User: The target is the type I-E CRISPR-associated endonuclease Cas1e from an unclassified Deinococcus: MRLYASGIGETRSAARLQQQARLWANPESRLRVVRQMYTMRFPQGLPEGLTLAQIRGHEGARVRDAYARYSQAHGVKWEQRQYKQNDWNRATPINKALSAGNACVYGLAHAAILATGYSPALGFVHTGKMLSFVYDVADLYKIEVVLPIAFREAATPGDDLERRVRTGLRDHMTGLRLLERMAADLHHLLGGDQNDPEPTAPGDLWDPEGDVQGGINHA

The starting design is a 93-residue minibinder: MFKVSKKVIKEAYKLLDKIGGEFAEELKKLLKKIEDNPSKAGIIVQTIYINLKLKKFFVDDDEDLEELIKEFKKLAEDYYKEEMKEIKKIVKQ

In silico complex, binder last:
Amino acid sequence: MRLYASGIGETRSAARLQQQARLWANPESRLRVVRQMYTMRFPQGLPEGLTLAQIRGHEGARVRDAYARYSQAHGVKWEQRQYKQNDWNRATPINKALSAGNACVYGLAHAAILATGYSPALGFVHTGKMLSFVYDVADLYKIEVVLPIAFREAATPGDDLERRVRTGLRDHMTGLRLLERMAADLHHLLGGDQNDPEPTAPGDLWDPEGDVQGGINHA
Amino acid sequence: MFKVSKKVIKEAYKLLDKIGGEFAEELKKLLKKIEDNPSKAGIIVQTIYINLKLKKFFVDDDEDLEELIKEFKKLAEDYYKEEMKEIKKIVKQ
Repeated sequence: MRLYASGIGETRSAARLQQQARLWANPESRLRVVRQMYTMRFPQGLPEGLTLAQIRGHEGARVRDAYARYSQAHGVKWEQRQYKQNDWNRATPINKALSAGNACVYGLAHAAILATGYSPALGFVHTGKMLSFVYDVADLYKIEVVLPIAFREAATPGDDLERRVRTGLRDHMTGLRLLERMAADLHHLLGGDQNDPEPTAPGDLWDPEGDVQGGINHA
Repeated sequence: MFKVSKKVIKEAYKLLDKIGGEFAEELKKLLKKIEDNPSKAGIIVQTIYINLKLKKFFVDDDEDLEELIKEFKKLAEDYYKEEMKEIKKIVKQ
């Protein structure tokens, strides 16, 4: 995957960083962004007026239901345990597949955030880490993107499970045009595309060279 | 404020020469952009760091790639500290 090496590092917008920071710092606007992020996960949306605890309860149920569906559909047993780090379930094929797939989505979300000019550190749901916003963004897509590939490959006999998951996930994310979708969702979520100039090189210089534009597959 | 030392850049070129291929050549172009545009160093470091992590996913591990990842993670963390200072200024305004 040669895809993102040359374009991303020249996209930064002072206006987009300021907008993200102001949304993040104001409790009312931060809650609005958090609610929008959860709503994006539900095709029918979420009821108005829910507390964060209630929203997280809906998310937990959605995640459990999705795992049960894919477990049944592929004949791959799924057992949730309390500890994920040193849990024996971490050694099972499905957990290895999920771990590999989730890491791919984290990488793509990070690339999308850099390509749009927002900060990967200013998480609305996750806080206090260099990649807090990466985790927020990745959570929007993990169920849709990772589970189909992870359960399929875990159900498939043979060696090199993690490689098969990484390859399948690359193909899946490409077929979904996921990087483009993430970038569009970020602009919608943070309201950054009106009145903003086209992304340019950091500072006040516009770069006319095509290979330095952000986030687009350019060799 | 944020800078990448010449020693770190030289070591990165050395490791990329060992890795080789089109991926390494693209990252060398980004290293040159750091040298030519020091004010962009932080953003370019983050770009290099994420591309290194993505590459690790799609190749067998160990190699000089892990050493590069360690170095650029440290640089990205240093830049994060500078970015948070800027963000705090924005919020106070």

Where does it sit?

Expert: Mainly along its third and fourth helices. On helix 3, binder I50 lies against target G107 and H110, while F57 and F58 meet target R166. On helix 4, binder Y80 covers target A121, K129 and M130, and I87 contacts target L17, W24 and L122. All structures and outcomes here are predictions, with no binder made or measured.

User: Call the running best the parent. What does E83->Y do to the binder?

Expert: The mutant scores far below the parent. On helix 4, E83 forms a salt bridge with target R12 and a hydrogen bond with target S119. Tyrosine removes the charge and adds bulk, either of which may matter, but the mutant cannot be placed reliably on the target.

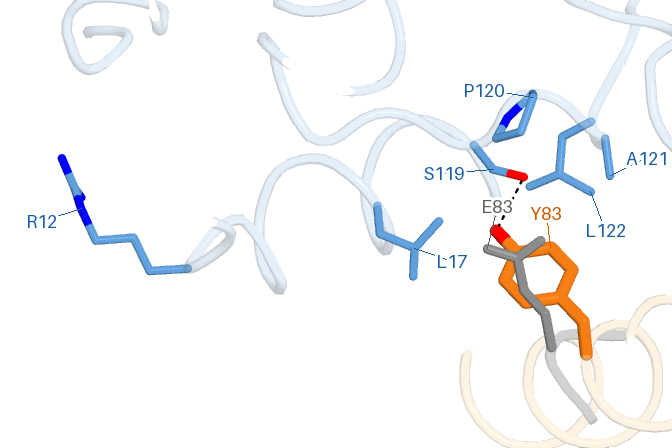
E83->Y near target R12 and S119, with the old side chain gray, the new one orange and target residues blue. Throughout, dashed lines are the polar contacts of just the one model drawn; some don't hold up in repeat predictions, and the text doesn't count them.

User: How about I44->F with V91->G?

Expert: Predicted affinity falls. V91 on helix 4 rests against target A21 and A25, which glycine only grazes, although binder I90 picks up A21. Position 44 makes no lasting contact either way. Lost packing or a floppier helix could be responsible, but the mutations are not separated.

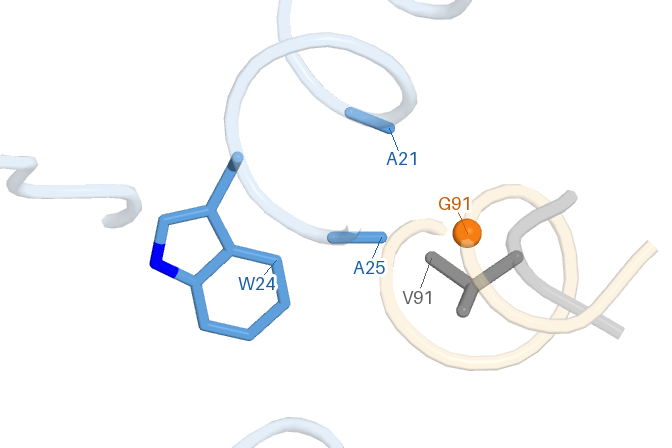
V91->G beside target A21, W24 and A25.

User: And L54->F?

Expert: It scores level with the parent, so leucine stays. This helix 3 side chain keeps target Y4 and trades target G107 for A103 and Y106. The ring apparently fits without adding anything overall.

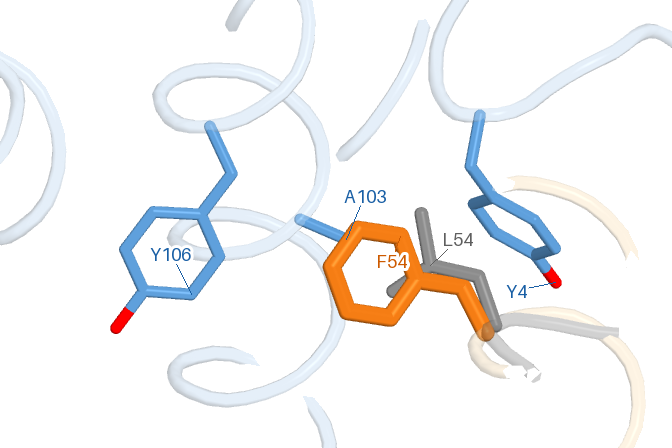
L54->F with target Y4, A103 and Y106, the old binder overlaid on the new pose.

User: What happens with E83->R?

Expert: It is computed to be unfavorable. Arginine leans on target L17 and gives up glutamate's bonds to target R12 and S119. The binder shifts, gaining a salt bridge from its D60 to target R163 but shedding some helix 3 packing. Together with the tyrosine result, this suggests that glutamate's polar contacts are useful.

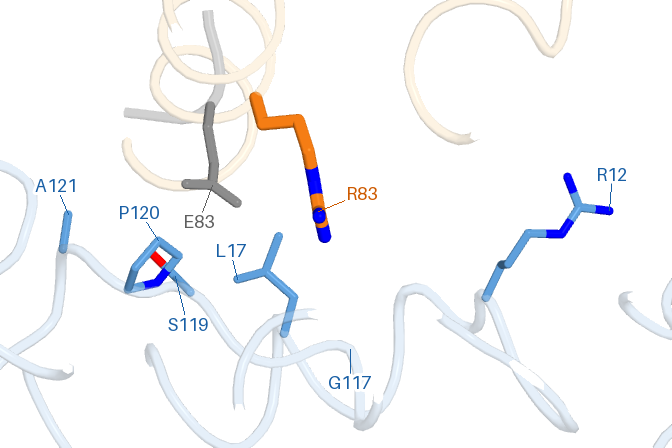
E83->R among target R12, L17 and S119.

User: What about N51->Y, F57->Y and E83->R together?

Expert: That gives a large predicted loss. In the parent, N51 hydrogen-bonds to the backbone of target Y4 and A5, and F57 lies against target A103 and R166. The mutant's placement is too uncertain to describe new contacts. E83->R costs less alone, so one or both tyrosines probably add to the damage.

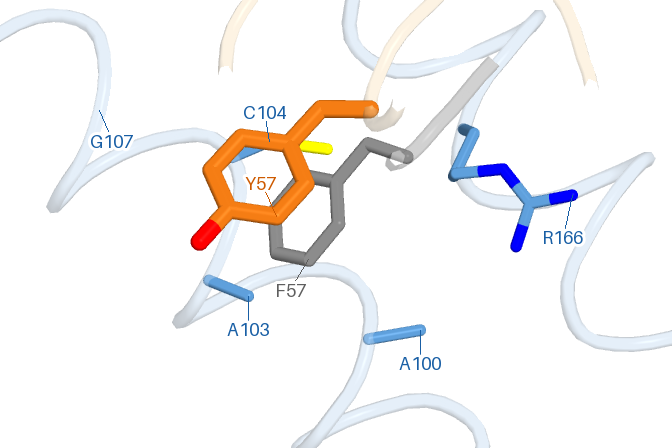
F57->Y near target A100, A103 and R166.

User: How does K55->H with E86->L fare?

Expert: Predicted affinity rises, and both mutations enter the parent. Position 55 on helix 3 has no stable target contact before or after. On helix 4, E86 has none either, while leucine brushes target L17. A nonpolar neighbor may suit L17, but so light a touch cannot settle which mutation helps.

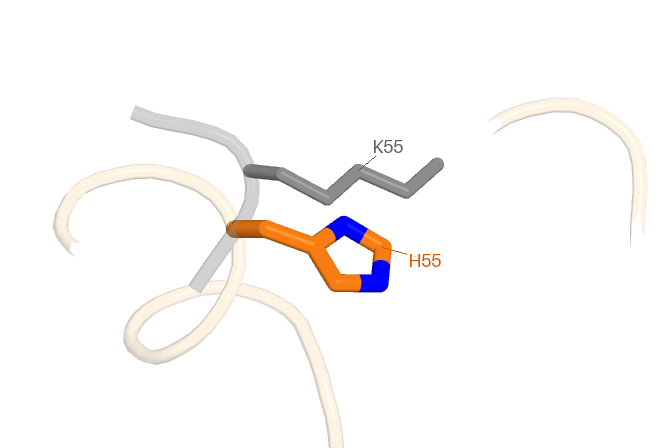
K55->H, with no target residue near enough to draw.

User: And L52->A?

Expert: This mutant scores far above the parent and replaces it. Neither side chain at this helix 3 position holds a target contact. The binder shifts, bringing its F58 onto target C104 and taking its F57 off target A103. A smaller residue may let the helices settle differently, but the contacts do not explain a gain this large.

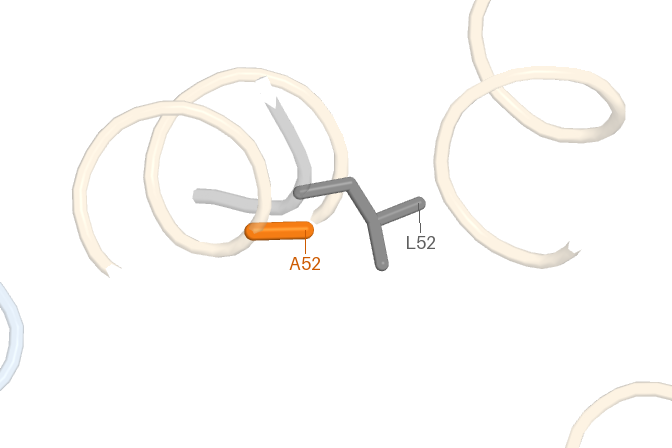
L52->A, with no target residue within drawing range.

User: What comes of S5->P, T47->K and I50->N?

Expert: Predicted affinity is essentially unchanged, and the parent stays. On helix 3, T47 touches target A5, whereas lysine forms a salt bridge with target E10, hydrogen-bonds to the backbone of target I8 and meets target L114. Position 50 exchanges packing against target G107 and A111 for a hydrogen bond to the G107 backbone, keeping target H110. Loop position 5 has no regular partner. The shifted binder also loses contacts with target L3, so gains and losses may cancel.

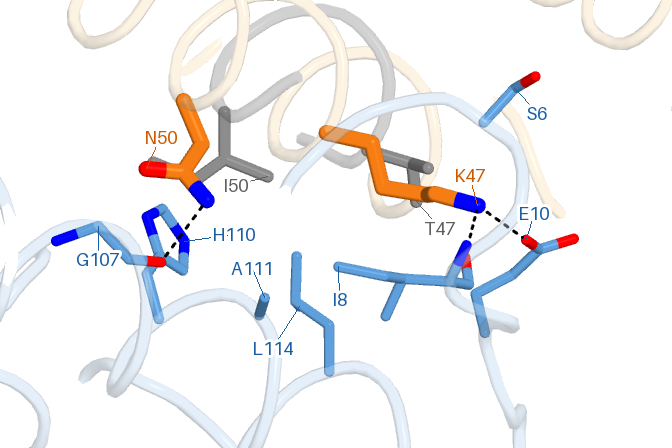
I50->N and T47->K with target I8, E10, G107 and H110.

User: And K10->E with T47->K and I50->N?

Expert: This is a predicted gain, and all three are carried forward. N50 hydrogen-bonds to the backbone of target G107 and nestles against it and H110, while K47 only skims target A5 and L114. In the shifted pose, binder Q46 bonds to target H110, Y49 reaches target M130, and L54 meets target A103. The binder's own position 10, on helix 1, makes no persistent contact. The advantage over the previous mutant could reflect its charge reversal or the absence of the proline.

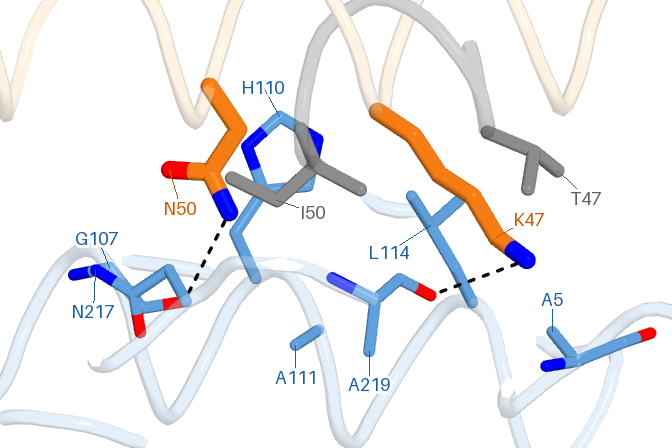
I50->N and T47->K with target A5, G107, H110 and L114.

User: What does F23->L with Y80->D do?

Expert: Predicted affinity falls steeply. Y80 spans target A121, K129 and M130, but aspartate keeps only M130, and binder I87 loses target W24 as the pose moves. Position 23 on helix 2 has no firm contact in either form. A short, charged side chain is probably a poor cover for this patch, though F23->L could also disturb the fold.

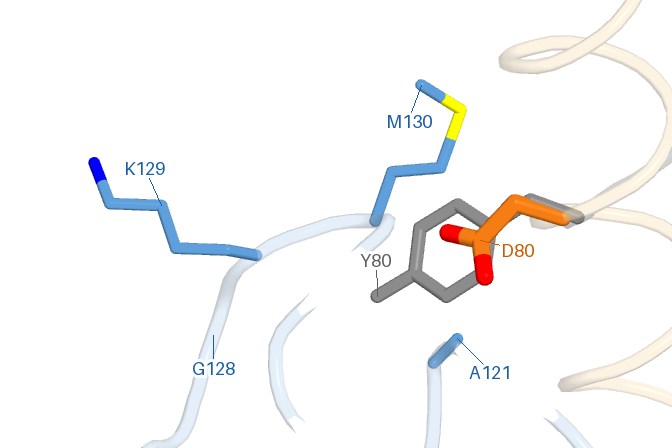
Y80->D beside target A121, K129 and M130.

User: How about K47->Y, F58->L and L86->F?

Expert: The combination is computed to be strongly unfavorable. Y47 lies against target H110, A111 and L114, and F86 adds target A5 to its L17 contact. However, F58 reaches target A100, C104, E162 and R166, and leucine retains only R166. Binder Q46 also loses its bond to target H110. The new rings may displace the binder, or the missing ring may matter most.

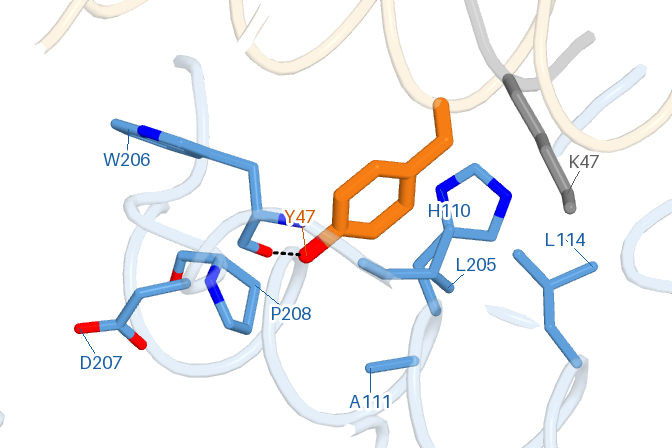
K47->Y near target H110, A111 and L114.

User: And N50->R?

Expert: It scores far below the parent. Arginine still touches target H110 but lacks the hydrogen bond to target G107. The binder moves, separating its Q46 from target H110 and its F57 from target S99 and A100. Glycine allows a close approach to the target helix, and arginine is plausibly too long for a space that accepts isoleucine or asparagine.

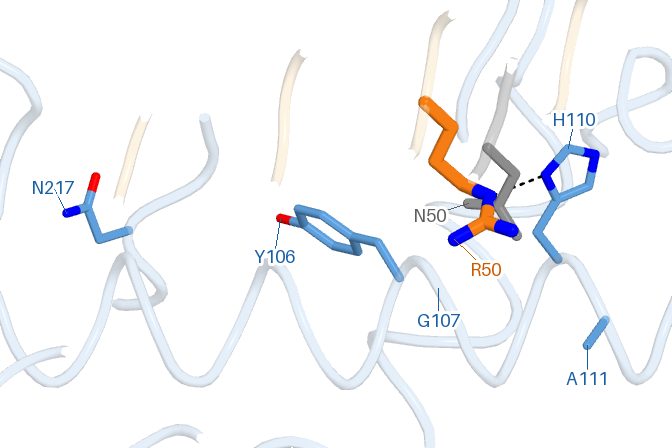
N50->R with target Y106, G107 and H110.

User: What happens with E26->Y, N50->L and Y80->I?

Expert: The predicted loss is large. Y26 on helix 2 gains a contact with target S6. L50 meets target G107, H110 and A111, but its side chain cannot hydrogen-bond, and I80 keeps target M130 while losing A121 and K129. Earlier parents tolerate a nonpolar residue at 50, which casts suspicion on Y80->I without isolating it.

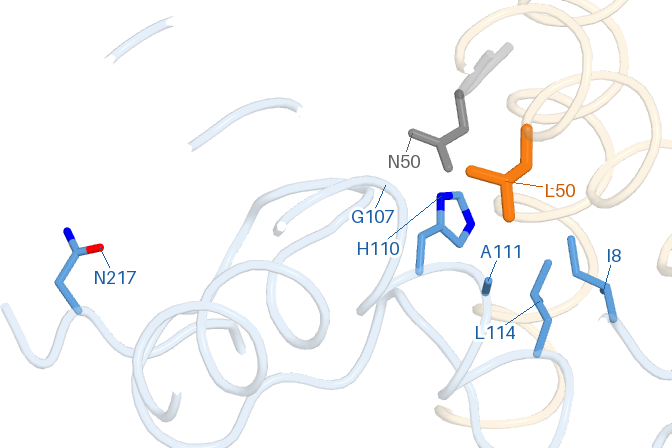
N50->L among target G107, H110 and A111.

User: What about F58->E?

Expert: It is computed to be unfavorable. Glutamate forms a salt bridge with target R166 but gives up the ring's packing across target A100, C104, E162 and R166. Neighboring binder F57 also slips off target S99 and A100. The charge pair seems unable to repay the lost surface coverage.

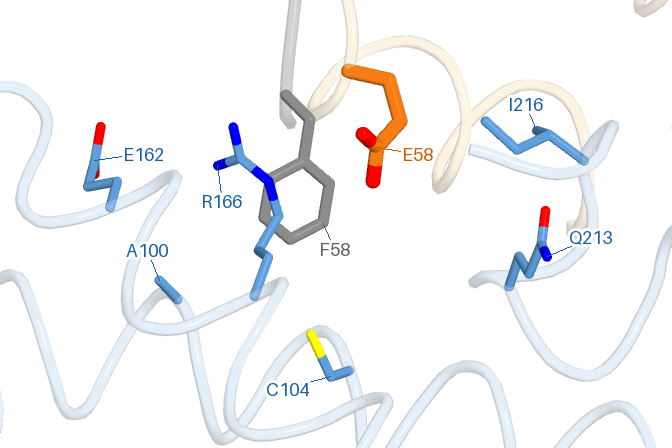
F58->E near target C104, E162 and R166.

User: And K47->P with Y80->F?

Expert: Predicted affinity falls sharply. F80 keeps tyrosine's target partners, A121, K129 and M130. P47 presses on target I8 and L114, where lysine makes only glancing contact with A5 and L114. Helix 3 contacts rearrange, with N50 gaining a bond to target H110 but losing its packing against target G107. Proline lacks the backbone NH that a helix uses, making it the likelier cause, though the missing hydroxyl is not examined alone.

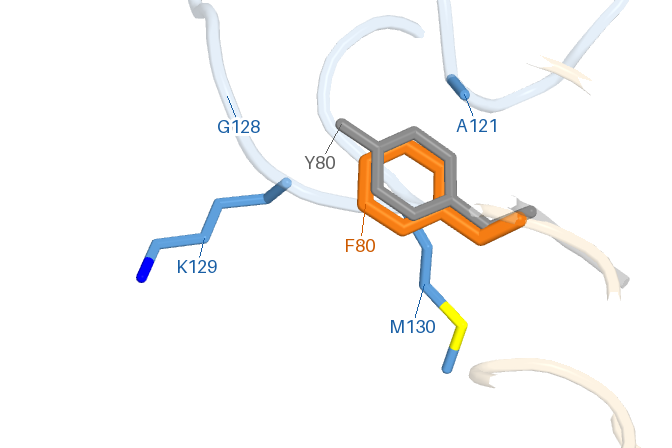
Y80->F beside target A121, K129 and M130.

User: Which design is best overall?

Expert: The one carrying K10->E, T47->K, I50->N, L52->A, K55->H and E86->L. It scores far above the start, with a confidently predicted interface: MFKVSKKVIEEAYKLLDKIGGEFAEELKKLLKKIEDNPSKAGIIVQKIYNNAKLHKFFVDDDEDLEELIKEFKKLAEDYYKEEMKLIKKIVKQ

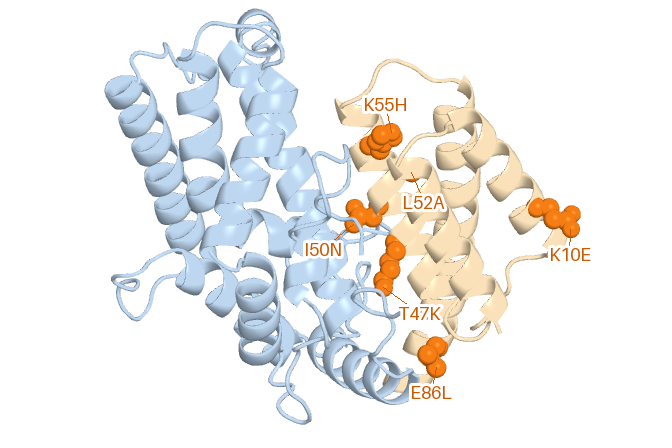
The final complex, with the target pale blue, the binder pale orange and side chains that differ from the start as orange spheres.

User: What does this target want from a binder?

Expert: The predictions favor two helices combining nonpolar packing with well-placed hydrogen bonds. On helix 3, that means a compact residue at 50, here asparagine against the backbone of target G107, with Q46 bonding to target H110. Phenylalanines at 57 and 58 cover the target surface around A100, A103, C104 and R166. Alanine is strongly preferred to leucine at 52, apparently for indirect reasons.

On helix 4, they favor an aromatic residue at 80 over target A121, K129 and M130, and glutamate at 83 beside target S119. Nonpolar L86, I87, I90 and V91 line the target patch formed by L17, A21, W24 and A25.

They argue against arginine at 50, glutamate at 58, and tyrosine or arginine at 83. With less certainty, since these come in combinations, they also discourage proline within helix 3, glycine at 91, and swapping the rings at 58 or 80 for smaller nonpolar side chains.